# An antibody Fv against a helical face of a Dietzia HNH endonuclease

The binder covered a mostly helical surface of an HNH endonuclease family protein from Dietzia. Tryptophans, leucines and alanines lay there among charged side chains, beside a loop rich in acidic residues. All structures and effects on binding described here came from computation, not experiment.

Target sequence: MDRSAAGCEVSTGILVDPYTGRLVDAGVTGVRGIHVDHIYPLAAAWDLGAWRWRPERRAAFANDVDRNLLAVIGSVNSAKGDATPEDWMPPDVARHCFYAARYLTAAIAYGLPVTNADHQVLAKAVSRCPVGD

Starting Fv: VH: QVQLQQSGAELVRPGASVTLSCKASGYTFTRRAMHWVKQTPVHGLEWIGTIRPGSDYTAYNQKFKGKAILTAGKSSSTAYMELRSLTSEDSAVYYCTGDYNDALYWGQGTLVTVSA VL: DVVMTQTPLSLPVSLGDQASISCRSSQSLNDPFRFNALHWYLQKPGQSPNLLIYKISNRASGVPDRFSGSGSGTDFTLKISRVEAEDLGVYFCSQSAQPPVTFGGGTKLEIK

In silico complex, binder last:
Amino acid sequence: MDRSAAGCEVSTGILVDPYTGRLVDAGVTGVRGIHVDHIYPLAAAWDLGAWRWRPERRAAFANDVDRNLLAVIGSVNSAKGDATPEDWMPPDVARHCFYAARYLTAAIAYGLPVTNADHQVLAKAVSRCPVGD
Amino acid sequence: QVQLQQSGAELVRPGASVTLSCKASGYTFTRRAMHWVKQTPVHGLEWIGTIRPGSDYTAYNQKFKGKAILTAGKSSSTAYMELRSLTSEDSAVYYCTGDYNDALYWGQGTLVTVSA
Amino acid sequence: DVVMTQTPLSLPVSLGDQASISCRSSQSLNDPFRFNALHWYLQKPGQSPNLLIYKISNRASGVPDRFSGSGSGTDFTLKISRVEAEDLGVYFCSQSAQPPVTFGGGTKLEIK
Repeated sequence: MDRSAAGCEVSTGILVDPYTGRLVDAGVTGVRGIHVDHIYPLAAAWDLGAWRWRPERRAAFANDVDRNLLAVIGSVNSAKGDATPEDWMPPDVARHCFYAARYLTAAIAYGLPVTNADHQVLAKAVSRCPVGD
Repeated sequence: QVQLQQSGAELVRPGASVTLSCKASGYTFTRRAMHWVKQTPVHGLEWIGTIRPGSDYTAYNQKFKGKAILTAGKSSSTAYMELRSLTSEDSAVYYCTGDYNDALYWGQGTLVTVSA
Repeated sequence: DVVMTQTPLSLPVSLGDQASISCRSSQSLNDPFRFNALHWYLQKPGQSPNLLIYKISNRASGVPDRFSGSGSGTDFTLKISRVEAEDLGVYFCSQSAQPPVTFGGGTKLEIK
């Protein structure tokens, strides 16, 4: 799937939405139906300490494709908004392990806190992770 | 609808402390930070500090460190600001504010008058 | 701290006039977390400030389209195409991109 900047061109390709597991054909739905989501939300990170980071570190976090960015269905991204796990988890419970692992990885990599309420939700989600691979 | 309802006007003596409150409704109190802003005719609008309810995280404008202490009651959806060792320079209108697209949504304000 | 400089400090107008208020920041407000975080508020007499324009050019809910915001870099402008009596008050610009949040000194829009 090929997406470009704002005002994106529609391209052909199939996305398996990481939050719902649904197949989406970008050629049918249009590129505007696919968003880039920050797993650990920028607004939460700002509120919880990123405002004190040097600008270079804020840029690294905001653009960290490997740790904190996903291509997702736009309607699912809009429902998530800036919510943390206390207020929103992926609709598909099968994706909860994946989401919790990614959220915690981003938090650890950047020294960001996880509130007690978020931790309780994330811990439950991690308990669904396969044991022993 | 978001509402920020602030406590009533305060008339206090120099050297005392006062605690102002801000009750939030219409959104999830722990989801977003809450800010406090001071307004005087001389200095205009000044950001005092920020609290994220439900966490220990607070942040202060350096000018107000030691003057203001921010706390929150999660169960009551209420933020608090204590102003310590009051002087006439602390006479002002104080606002609590919430986030709205990186901008501010304002409570109605609380007048604090410090007078001997 | 980022200094926000508004001009003019007082803007006398007749009803129906166009009004223009300038805001200049001491540094760029570009931040990857808070994009275009320059905002305008109106404080009517006896009221708290109310959000008018957020992120340079977006009108808040219920704000008439005679209000427009523009600008980039360090230079920003609020325009009122046709001033009405309900527009009178003090206008503040503010940046929230670089802590601490800072405000302009205000522009009083008043009748000649």

Binder residues carry H: for the heavy chain or L: for the light chain, and target residues have no prefix. Numbering runs sequentially along each chain.

In the starting model, H:R31 formed a salt bridge with D82 and H:R52 with D47, while H:Y57 hydrogen-bonded to W51 and R52. On the light-chain side, L:D31 paired with R58, and L:F33 lay in a largely nonpolar patch including L42, W46 and F61. Each candidate was built on the best design so far, called the template.

## The surface from W46 to R52

With L:P99L in CDR-L3, predicted binding was improved. Proline had rested against both W46 and W51, whereas leucine kept only W51. Elsewhere, H:R52 reached A44 and the framework residue H:K74 formed a salt bridge with E86, while H:A33 eased away from D47 and L:F33 from A62. The gain may therefore have come from a shift in how the Fv sat. This candidate became the template.

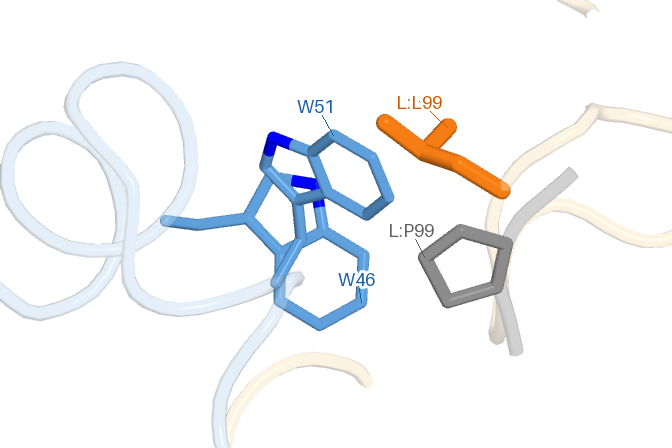
L:P99L beside W46 and W51, with the old side chain in gray, the new one in orange and target residues in blue. Here and below, any dashes link polar atoms that lie close in one sampled model; some don't hold up in repeat predictions, and the text doesn't count them.

H:S55T in CDR-H2 left predicted binding essentially unchanged. Serine had only grazed L48 and T115, and threonine, with its extra methyl group, settled against both. However, H:R52 lost L48 and H:Y57 lost D47 and G49, which may have offset this and other new contacts. The substitution was not kept.

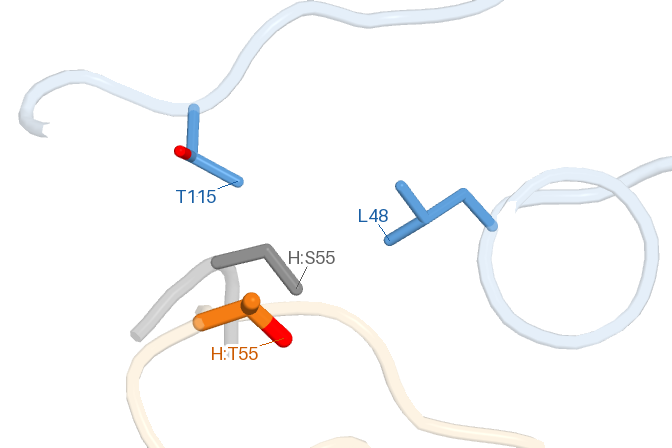
H:S55T with target residues L48 and T115.

Predicted affinity fell sharply with H:Y57N/H:T58I/L:D31S. Asparagine at H:57 hydrogen-bonded to R52 and the L48 backbone, but gave up tyrosine's bond to W51 and its contacts with D47 and G49. H:I58 only brushed W51 and R52, where threonine had made no lasting contact. In CDR-L1, serine removed the salt bridge to R58. Either set of losses could have mattered, and the combination did not separate them.

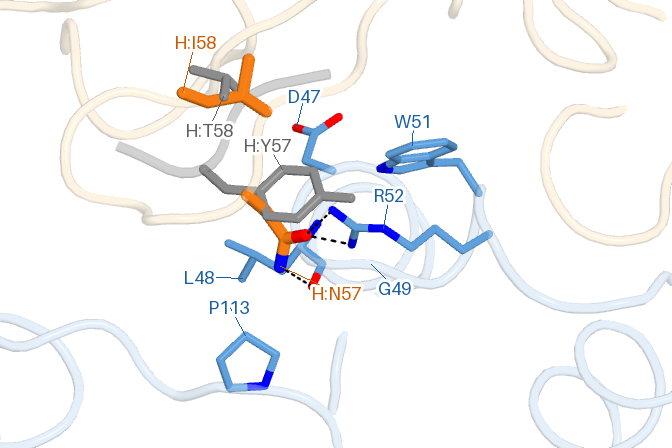
H:Y57N/H:T58I near D47, L48, W51 and R52.

## Around D47 and L48

The candidate H:T28H/H:A33Y/L:Q98M came out far behind in the prediction. The original residues had made only glancing contact: H:T28 with D87, H:A33 with D47 and L:Q98 with W46. The variant could not be placed reliably on the target, so its contacts were unknown. A tyrosine in CDR-H1 may have been too bulky beside D47, though it was not tested alone.

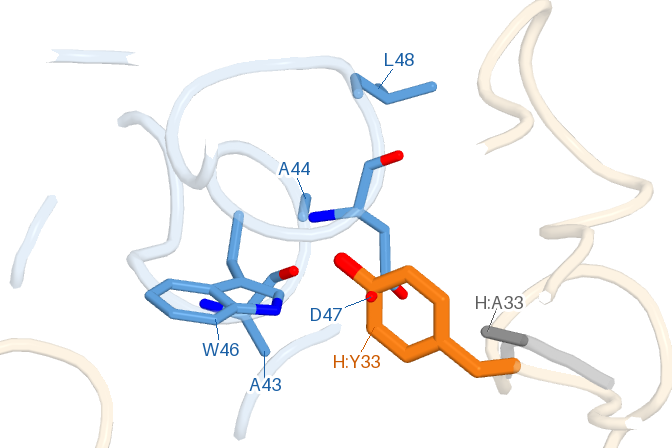
H:A33Y near W46, D47 and L48, with the variant overlaid on the template's pose.

H:R52N in CDR-H2 greatly reduced predicted binding. Arginine had stretched along A44, D47 and L48 and paired its positive charge with D47. The shorter, neutral asparagine offered only a hydrogen bond to D47, and the H:K74 bridge to E86 also disappeared. This suggested that the site needed arginine's charge, its reach or both.

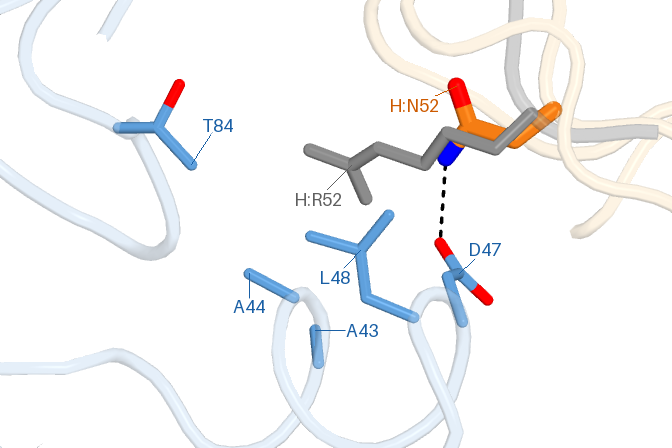
H:R52N with A43, A44, D47, L48 and T84.

For H:S55T/H:Y57I/L:L99I, predicted affinity decreased steeply. Isoleucine at H:57 retained L48 but could not make tyrosine's hydrogen bonds to W51 and R52. H:T55 merely skimmed L48, and L:I99 met W51 as leucine had. H:R31 also lost D82 and A83. Since H:S55T alone had been neutral, the cost probably arose from the other substitutions or from the combination.

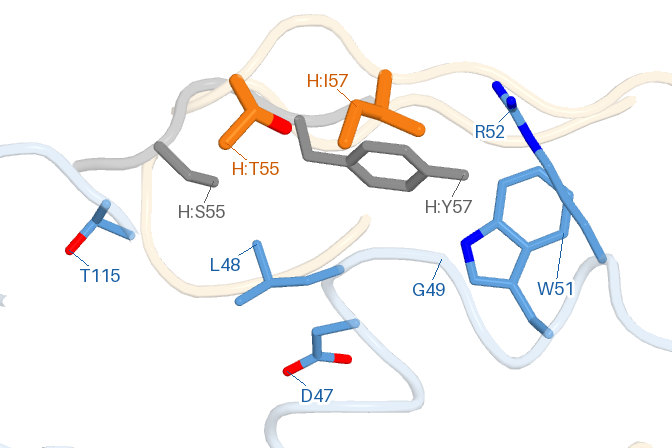
H:Y57I/H:S55T near L48, W51, R52 and T115.

H:A33V in CDR-H1 was expected to hurt binding badly. Valine pressed against D47, which alanine had scarcely reached, and across the interface L:P32 exchanged R58 for A62. These modest changes did not explain so large a drop. One possibility was that a larger nonpolar group crowded the D47 carboxylate without offering it a polar partner.

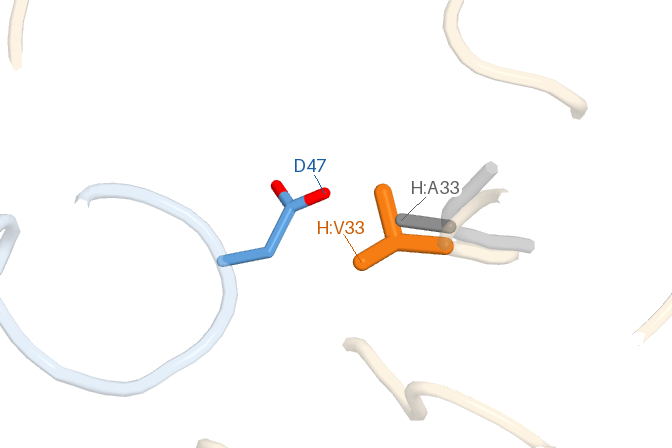
H:A33V next to D47.

With H:Y57W, predicted binding was much reduced. Tyrosine had lain along D47, L48 and G49 while bonding to W51 and R52, but the tryptophan variant yielded no dependable model of the complex. Its wider ring system may not have fitted the same space. The template still carried only L:P99L.

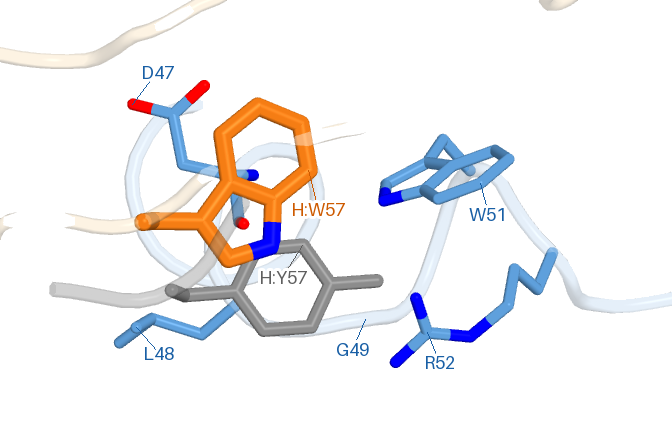
H:Y57W with D47, L48, G49, W51 and R52.

## CDR-L1 and the aromatic patch

Predicted affinity rose with L:F35G in CDR-L1. Neither phenylalanine nor glycine made a consistent contact with the target. The new interactions appeared in the heavy chain, where H:R32 met A43 and formed a salt bridge with D47, and H:R31 lay more closely against D82. The effect was presumably indirect, perhaps because removing the ring let the loops settle differently. L:F35G joined the template.

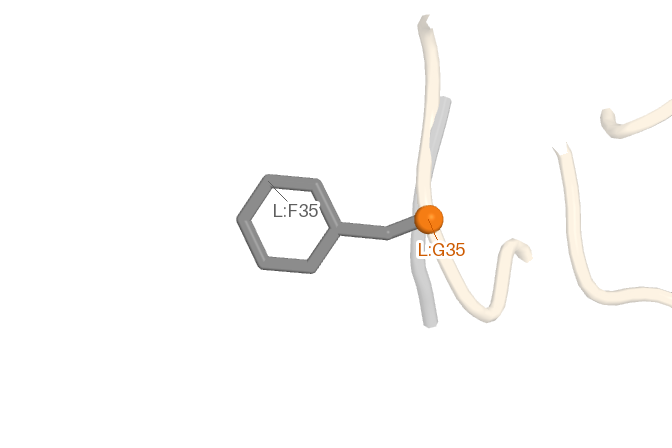
L:F35G, with no target residue near enough to show.

H:R32H/H:Y57M/L:R34Y brought a large decrease in predicted affinity. All three original residues had engaged the target: H:R32 at A43 and D47, H:Y57 along the stretch from D47 to R52, and L:R34 at W46. No trustworthy bound arrangement emerged for the variant. A mostly neutral histidine would be a poor replacement in a salt bridge, but no single substitution could be blamed.

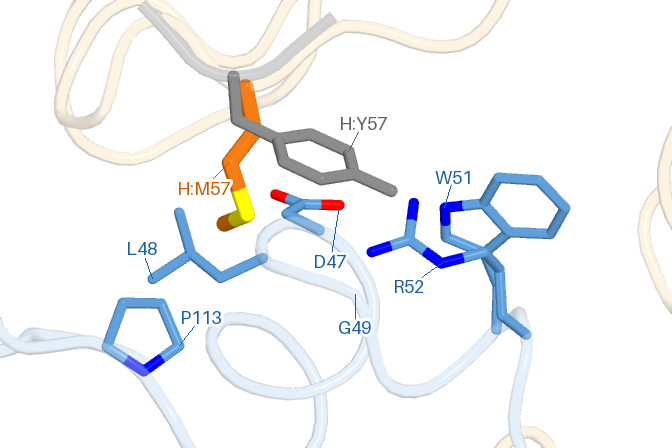
H:Y57M near L48, W51 and R52, with the variant overlaid on the template's pose.

The candidate H:Y57I/L:F33I/L:L99Y came out ahead in the prediction. Tyrosine at L:99 kept leucine's contact with W51 and added both packing and a hydrogen bond with W46, chemistry well suited to a pair of tryptophans. L:I33 held L42, W46 and R58 but released A45, A50, F61 and A62. H:I57 touched only L48, losing tyrosine's hydrogen bonds.

The new W46 interaction may have outweighed those losses, or the smaller side chains may have allowed a better fit, but no candidate isolated either effect. H:Y57I had now appeared in both an unfavorable and a favorable combination, so tyrosine was not indispensable there. All three substitutions were carried forward.

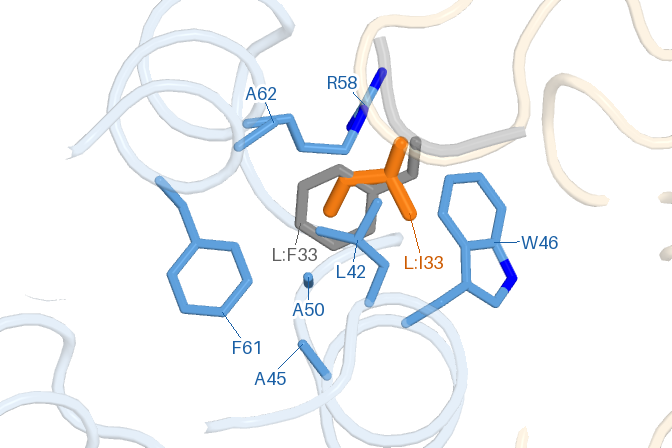
L:F33I among L42, W46, R58, F61 and A62.

## The acidic residues facing the heavy chain

Predicted binding was about the same after H:R31P in CDR-H1. Arginine had bridged to D82, hydrogen-bonded to the K80 backbone and leaned on A83, and proline did none of this. Neighboring H:R32 took over the salt bridge to D82, however, and H:K74 gained one with D87, which plausibly compensated. The template kept H:R31.

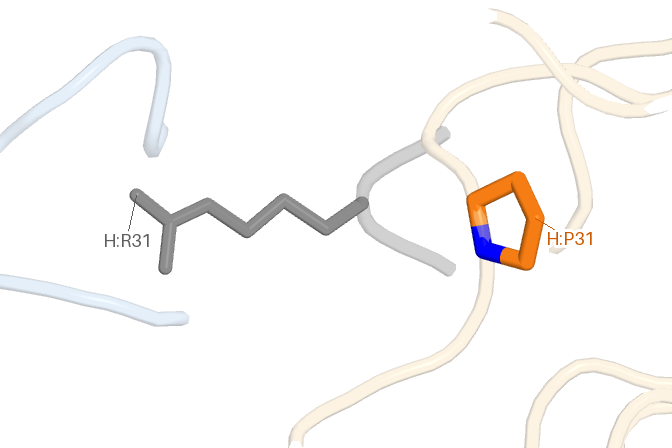
H:R31P, with the old binder overlaid on the new pose and no target residue near enough to show.

With H:R52Q, predicted affinity fell a long way. Arginine's salt bridge to D47 and its contacts with A44 and L48 had been present in the template, while the glutamine variant could not be positioned with any certainty. Together with the asparagine result, this suggested that a neutral amide, even a longer one, could not stand in for arginine.

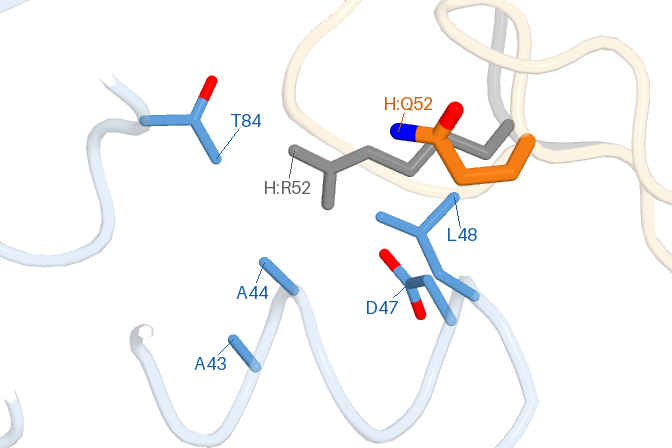
H:R52Q near A44, D47 and L48, with the variant overlaid on the template's pose.

## The light chain around W46

L:I33Y in CDR-L1 strongly reduced predicted binding. Tyrosine kept isoleucine's contacts with L42, W46 and R58, added F61 and A62, and hydrogen-bonded to the L42 backbone. Yet L:D31 and L:P32 no longer lay against R58, and H:R31 lost its bridge to D82. Since phenylalanine had occupied this site earlier, ring size alone was an incomplete explanation. Accommodating the hydroxyl in this template may have displaced more valuable contacts.

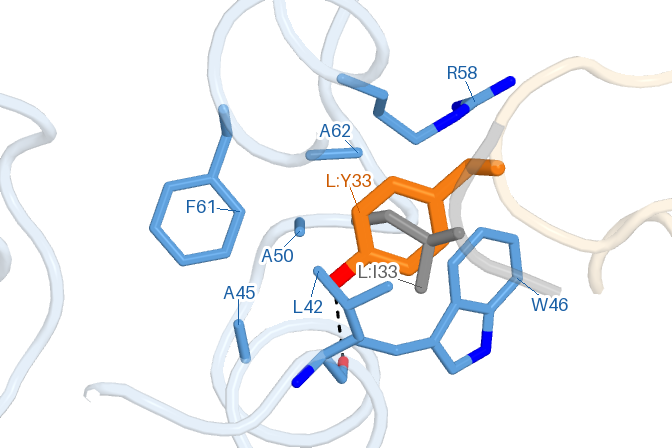
L:I33Y among L42, W46, R58, F61 and A62.

L:Q98S in CDR-L3 made no appreciable difference to predicted affinity. Both glutamine and serine sat at the fringe of W46, suggesting that this side chain contributed little. H:R32 gained a salt bridge with D82 without evident benefit, and the template stayed as it was.

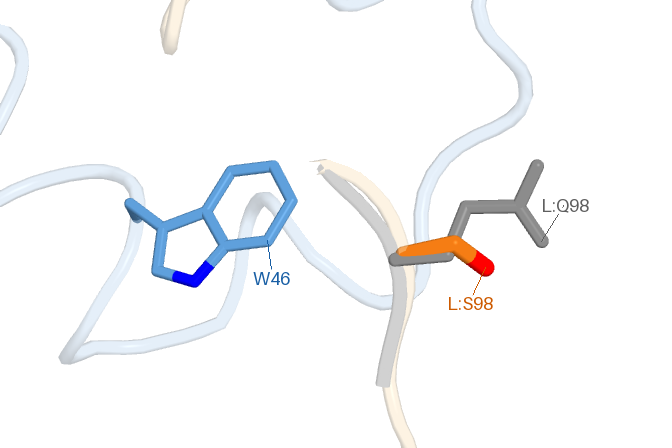
L:Q98S next to W46.

## The interface as a whole

The best design carried H:Y57I/L:F33I/L:F35G/L:P99Y relative to the starting Fv, and its predicted binding was greatly improved.

Final Fv: VH: QVQLQQSGAELVRPGASVTLSCKASGYTFTRRAMHWVKQTPVHGLEWIGTIRPGSDITAYNQKFKGKAILTAGKSSSTAYMELRSLTSEDSAVYYCTGDYNDALYWGQGTLVTVSA VL: DVVMTQTPLSLPVSLGDQASISCRSSQSLNDPIRGNALHWYLQKPGQSPNLLIYKISNRASGVPDRFSGSGSGTDFTLKISRVEAEDLGVYFCSQSAQYPVTFGGGTKLEIK

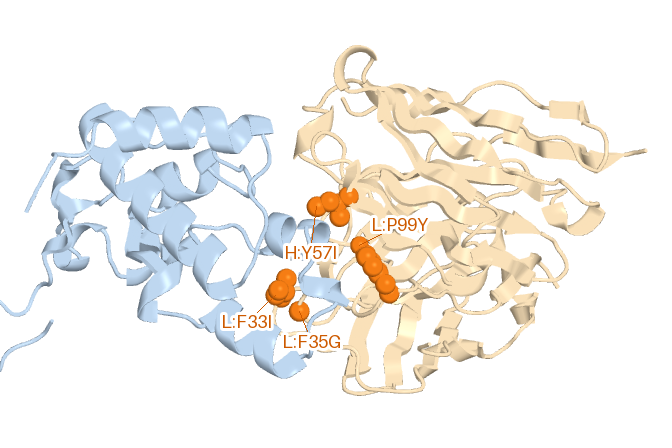
The final complex, with the target in pale blue, the binder in pale orange and side chains that differ from the start as orange spheres.

The predictions favored a binder that met D47 with positive charge and covered the neighboring tryptophans. Arginine at H:52 was the clearest requirement, with a small alanine at H:33 beside the same aspartate. The preferred combination placed a hydrogen-bonding tyrosine at L:99 against W46 and W51, with compact nonpolar isoleucines at L:33 against L42 and W46 and at H:57 against L48. Glycine was favored over phenylalanine at L:35, just off the contact surface.

Around this center, L:R34 lay against W46, and salt bridges joined L:D31 to R58, H:K74 to E86 and H:R31 to D82. H:31, H:55 and L:98 each tolerated the single substitution tried. The predictions argued against neutral amides at H:52, added bulk at H:33, tryptophan at H:57 and tyrosine at L:33, even where the new side chain itself touched more of the target.